Changing an antibody Fv against a DUF6504 protein

The antibody covered a surface of strands and loops on a DUF6504 domain-containing protein from Chloroflexota, where charged side chains lay among exposed leucines, valines and tryptophan.

Target: MSKLFKEAKRLEVEEGVQHEPAALLYRGRREGVGETLKQWRVVQGWWRRPVEREYFQVRTESGTVCDLYRNLLTGVWYLQRIYD

Starting antibody: VH: DVQLQESGPSLVKPSQTLSLTCSVTGDSKNMYLMSWIRKFPGNRLEYMGYVILDASNIYNPSLKSRISITRDTSKNQYYLDLNSVTTEDTATYYCANGVYGYWGQGTLVTVSA VL: DIVLTQSPATLSVTPGNSVSLSCRASQSVDDLVHWYQQKSHESPRLLIKAASTRMSGIPSRFSGSGSGTDFTLSINSVETEDFGMYFCQQGFTYPYTFGGGTKLEIK

All structures, and every verdict on whether a change helped, hurt or preserved binding, were computed rather than measured. Numbering is sequential along each chain. Antibody residues are marked heavy or light, and unmarked residues belong to the target. Each variant was compared with the parent sequence, the best design up to that point.

The first variant carried heavy Y100->T in CDR-H3. The starting antibody could not be placed reliably on the target, so the tyrosine's partners were unknown. Predicted binding was reduced, and the tyrosine stayed. The variant's placement was also uncertain, leaving no contacts to explain the loss.

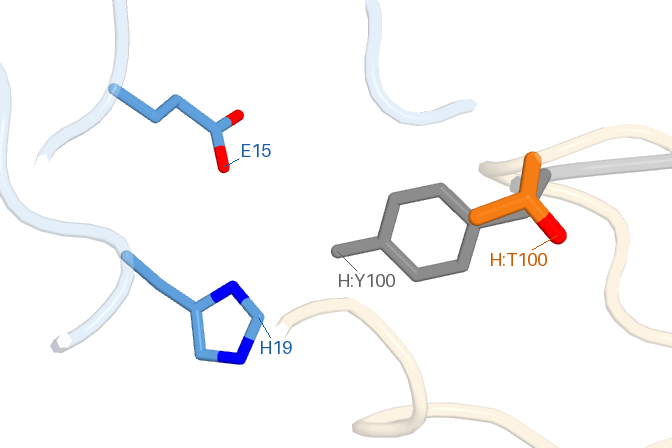
Heavy Y100->T near target E15 and H19, with the old side chain gray, the new one orange and target residues blue. Each close-up shows one of several predicted models, with close polar atoms joined by dashes; the discussion ignores those that don't recur across predictions.

Heavy Y50->M/S56->P altered two CDR-H2 residues whose contacts were likewise unknown. The pair scored level with the parent sequence and was dropped. The methionine only grazed L73 and the proline found no consistent partner, suggesting that neither added much interface.

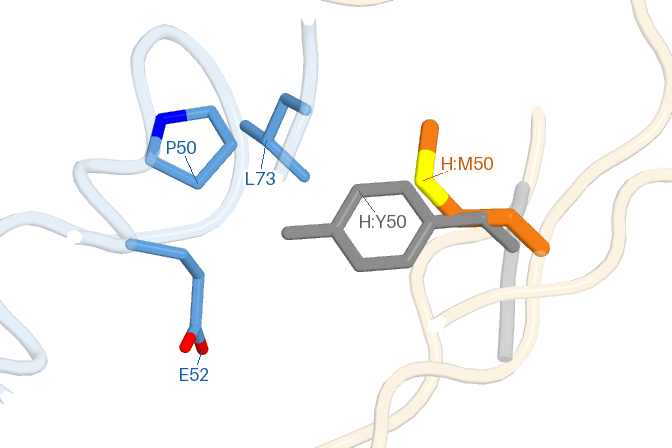
Heavy Y50->M near target P50, E52 and L73.

Heavy S56->H changed the same serine alone, again with no reliable earlier contacts to compare. It came out ahead in the prediction and became the parent sequence. The histidine rested against V43 on a target strand, where its ring may have offered more packing surface than serine or proline.

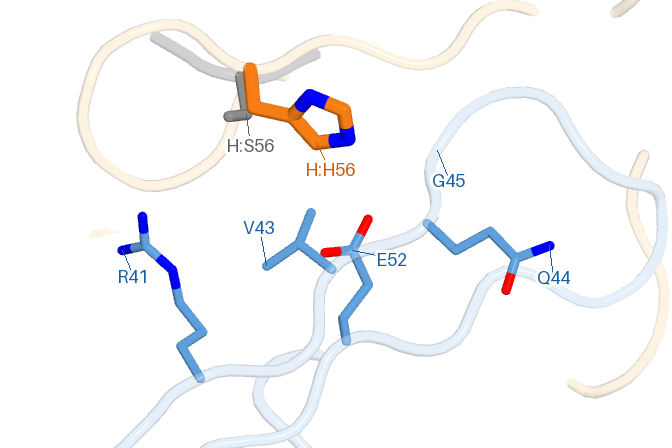
Heavy S56->H near target R41, V43 and E52.

Heavy V99->A shortened a CDR-H3 residue that lay against L73 and T74. Predicted binding was essentially unchanged, so valine remained. The alanine touched L72 and formed a backbone-to-backbone hydrogen bond with L73. Heavy Y32, heavy L33 and heavy I52 gained packing, while heavy N30 lost H19 and light K49 lost T74, so gains and losses may have cancelled.

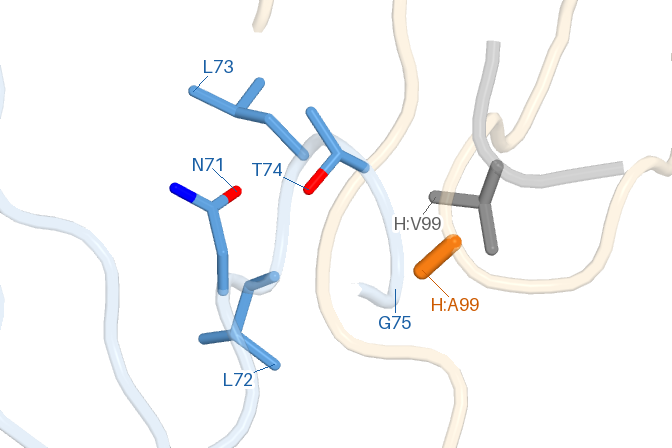
Heavy V99->A beside target L72, L73 and T74.

In CDR-L2, light S52->Y replaced a serine that just brushed R10. This variant outperformed the parent sequence in silico and was kept. The tyrosine packed against R10, probably because a broad aromatic ring can cover much more of a long arginine side chain than serine can.

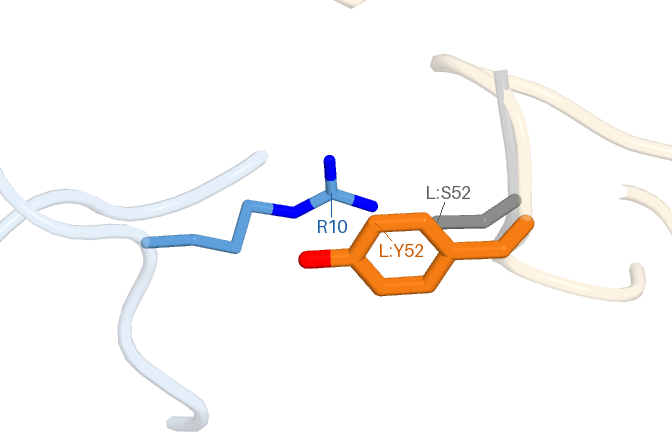
Light S52->Y beside target R10.

Heavy G98->T/light G91->L put side chains on glycines in CDR-H3 and CDR-L3, neither of which had a lasting target contact. The pair was predicted to stabilize the complex, and both changes were carried forward. The threonine lightly touched L73, and the leucine packed against T74. Elsewhere, heavy Y100 gained a hydrogen bond to E15 and light D1 a salt bridge to R48. Light K49 moved its hydrogen bond from the backbone of T74 to that of G75 and left V76, while heavy Y32 lost its bond to the L72 backbone. Filling space around this target loop plausibly helped, though neither change can be credited alone from this variant.

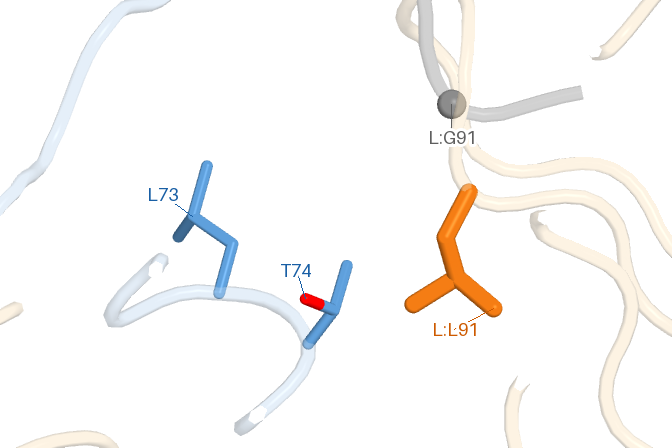
Light G91->L beside target L73 and T74.

Heavy V99->A was then tried in this new setting, where the valine contacted L73, T74 and G75. Predicted binding improved, and alanine entered the parent sequence. The backbone hydrogen bond with L73 appeared again. Heavy L33 gained packing against E52 and L72, and heavy Y50 shifted from L73 to E52. A smaller side chain may have let the heavy chain settle closer. Since the same change had been neutral earlier, its value apparently depended on those adopted in between.

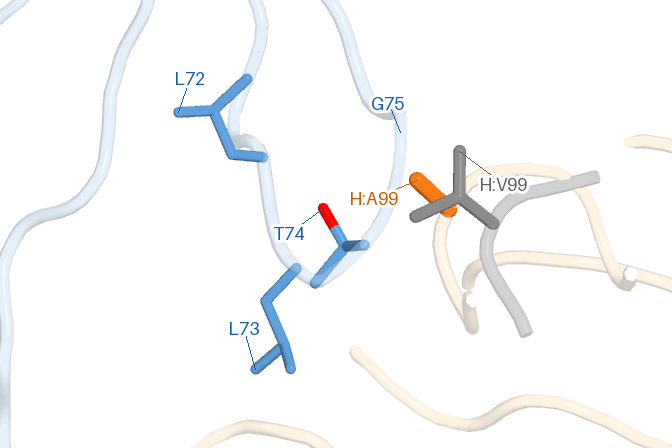
Heavy V99->A beside target L72, L73, T74 and G75.

Light F92->Y added a hydroxyl to a CDR-L3 residue that packed against R49 and hydrogen-bonded to it through its own backbone. The prediction hardly moved, and phenylalanine was retained. Tyrosine made the same contacts, so the hydroxyl seemed to have nothing to add.

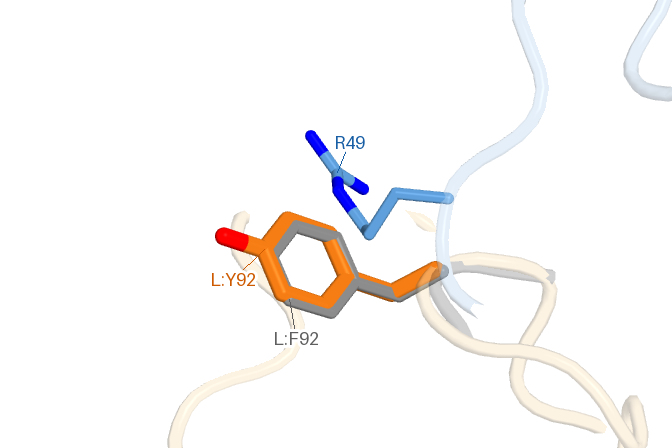
Light F92->Y beside target R49.

In CDR-H1, heavy Y32->N removed a ring that lay against R41, E54 and L72 and hydrogen-bonded to E54. The variant performed about as well as the parent sequence in silico and was set aside. Asparagine still touched L72 and formed a hydrogen bond to R41, which perhaps compensated for the lost contacts.

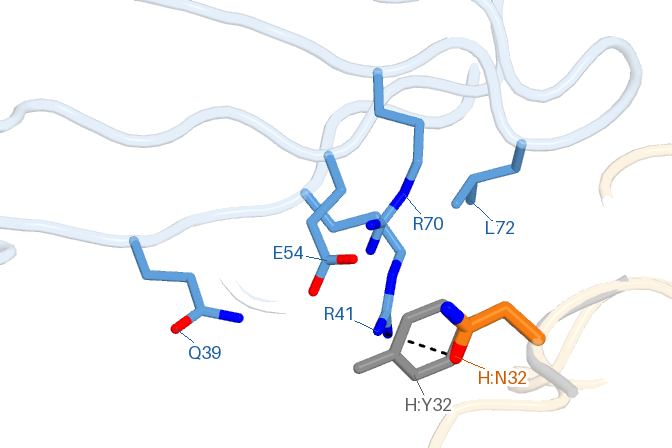
Heavy Y32->N near target R41, E54 and L72.

Light L91->S revisited the CDR-L3 leucine, which by then packed against L73. The variant scored below the parent sequence and was discarded. Serine only skimmed T74. Heavy L33 lost E52 and L72, and heavy Y50 slipped back from E52 to L73, although heavy N30 gained contact with Q18. This single change suggested that nonpolar bulk here both covered the target loop and supported the heavy chain's fit.

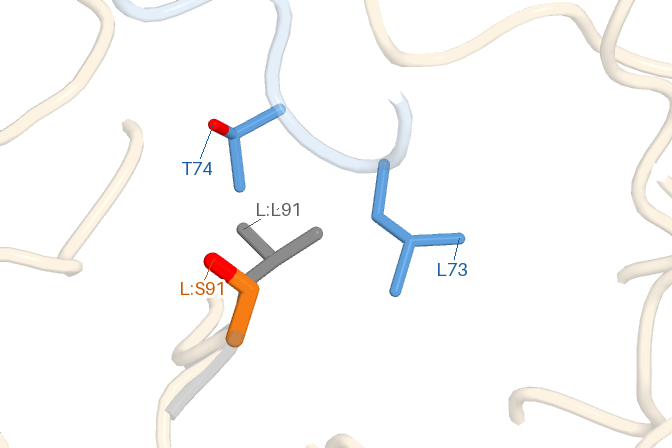
Light L91->S beside target L73 and T74.

Heavy Y59->E introduced a negative charge at a CDR-H2 position with only a glancing contact to W47. Predicted binding stayed much the same, and the change was not kept. Glutamate touched W47 just as faintly, as might be expected at the interface's edge.

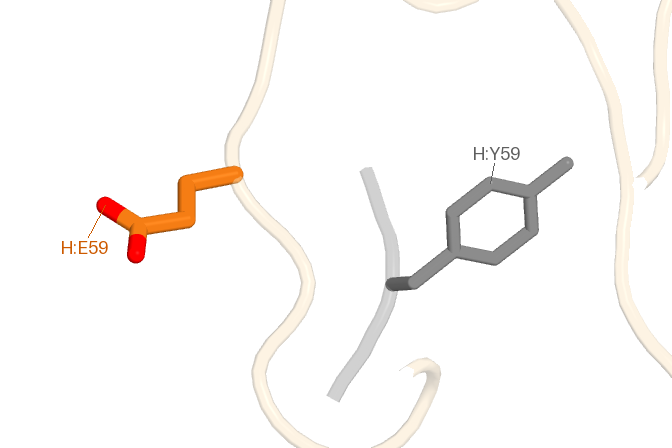
Heavy Y59->E, with the old binder laid onto the new pose and no target residue close enough to draw.

Heavy Y32->F removed just the hydroxyl from the tyrosine that contacted R41, E54 and L72. It finished about even in the prediction, leaving tyrosine in place. Phenylalanine preserved that packing without the hydrogen bond to E54, and heavy P61 lost touch with W47. Together with the asparagine variant, this implied that the bond to E54 was dispensable.

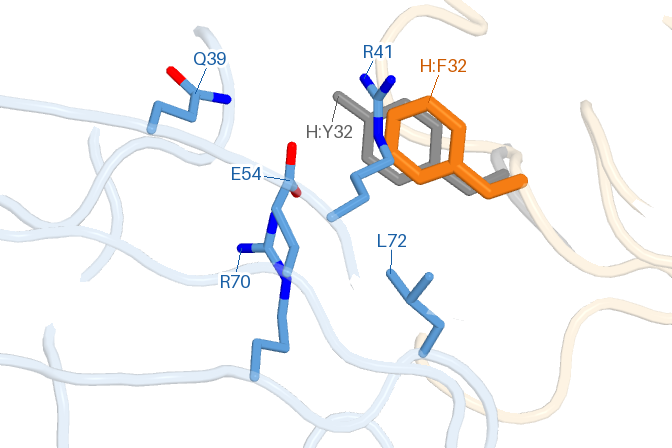
Heavy Y32->F near target R41, E54 and L72.

Heavy I58->Y enlarged a CDR-H2 residue that rested on W47. It scored neither clearly above nor below the parent sequence and was not adopted. Tyrosine merely brushed W46 and W47, and both heavy P61 and light Y94 lost their packing with W47. New hydrogen bonds from heavy N30 to the Q18 backbone and light H34 to the T74 backbone may have offset this.

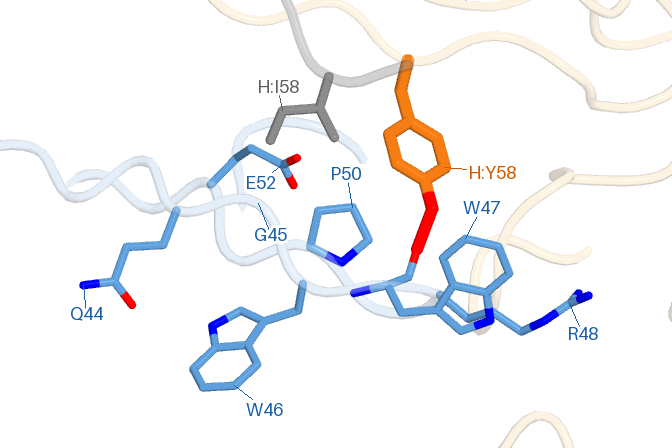
Heavy I58->Y near target W46, W47 and R48.

Heavy A99->G stripped the methyl group from the CDR-H3 residue whose backbone bonded to L73. Predicted binding was about unchanged, and alanine stayed. Glycine kept the bond, consistent with the backbone mattering more here than the side chain. Heavy Y100 gained R70 and heavy Y102 gained H19, while heavy N30, heavy L33 and heavy P61 each lost some packing.

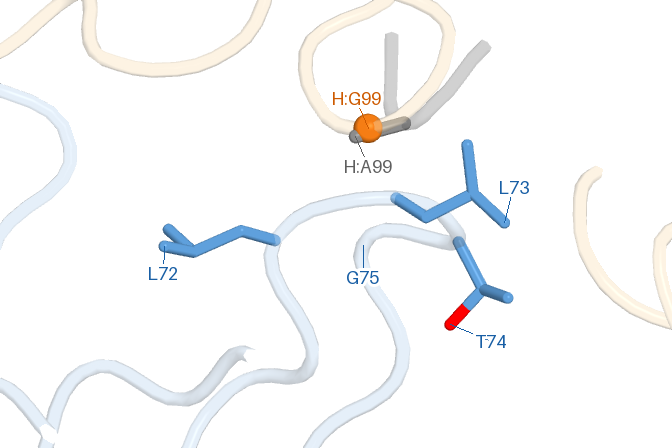
Heavy A99->G beside target L72, L73 and T74.

Light A50->R placed a long, positive side chain on a CDR-L2 residue whose backbone hydrogen-bonded to R10. The variant came out far behind in the prediction and was rejected. Arginine formed a salt bridge with E12 and packed against V76, but brought its charge close to R10. Light Y52 lost its hydrogen bond to R10, light H34 lost T74 and heavy P61 lost W47. Repulsion and added bulk probably outweighed the new salt bridge.

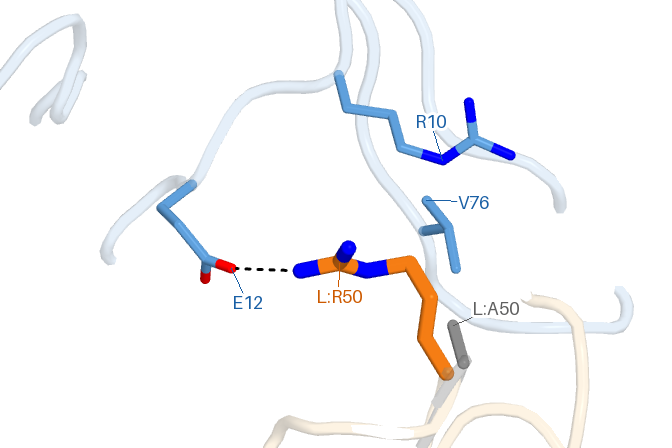
Light A50->R near target R10, E12 and V76.

The best design overall combined heavy S56->H/G98->T/V99->A with light S52->Y/G91->L. It far outperformed the starting antibody in silico, and its interface was modelled with confidence.

Final antibody: VH: DVQLQESGPSLVKPSQTLSLTCSVTGDSKNMYLMSWIRKFPGNRLEYMGYVILDAHNIYNPSLKSRISITRDTSKNQYYLDLNSVTTEDTATYYCANTAYGYWGQGTLVTVSA VL: DIVLTQSPATLSVTPGNSVSLSCRASQSVDDLVHWYQQKSHESPRLLIKAAYTRMSGIPSRFSGSGSGTDFTLSINSVETEDFGMYFCQQLFTYPYTFGGGTKLEIK

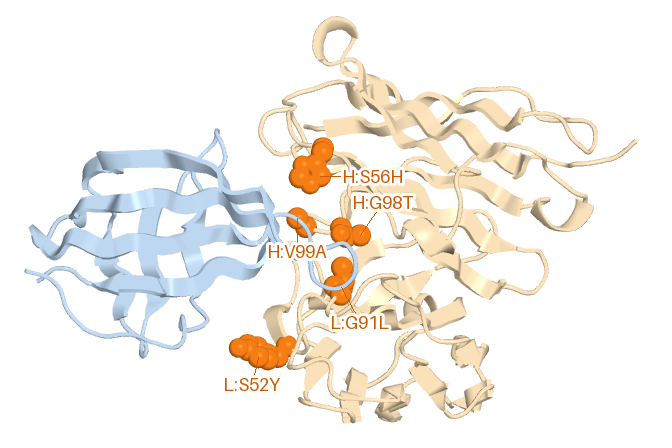
The final complex, with the target pale blue, the antibody pale orange and side chains that differ from the start as orange spheres.

On this target, the predictions favored a close fit around the L72 to T74 loop. That meant nonpolar bulk at light 91, alongside heavy L33 and light Y96, and, in the final setting, alanine or glycine at heavy 99, whose backbone joined heavy T98 in bonding to L73. Near R10, they favored an aromatic residue at light 52 and a small one at light 50, with light D31 supplying an opposite charge. Aromatic light F92 and light Y94 covered the W47 to R49 loop, while heavy Y100 reached E15, H19 and R70. Histidine was favored at heavy 56, although its V43 contact did not persist in the final model. Heavy 32, 58 and 59 tolerated the changes tried without gain. The predictions argued against small polar replacements at light 91 or heavy 100, and most strongly against a bulky positive side chain beside R10.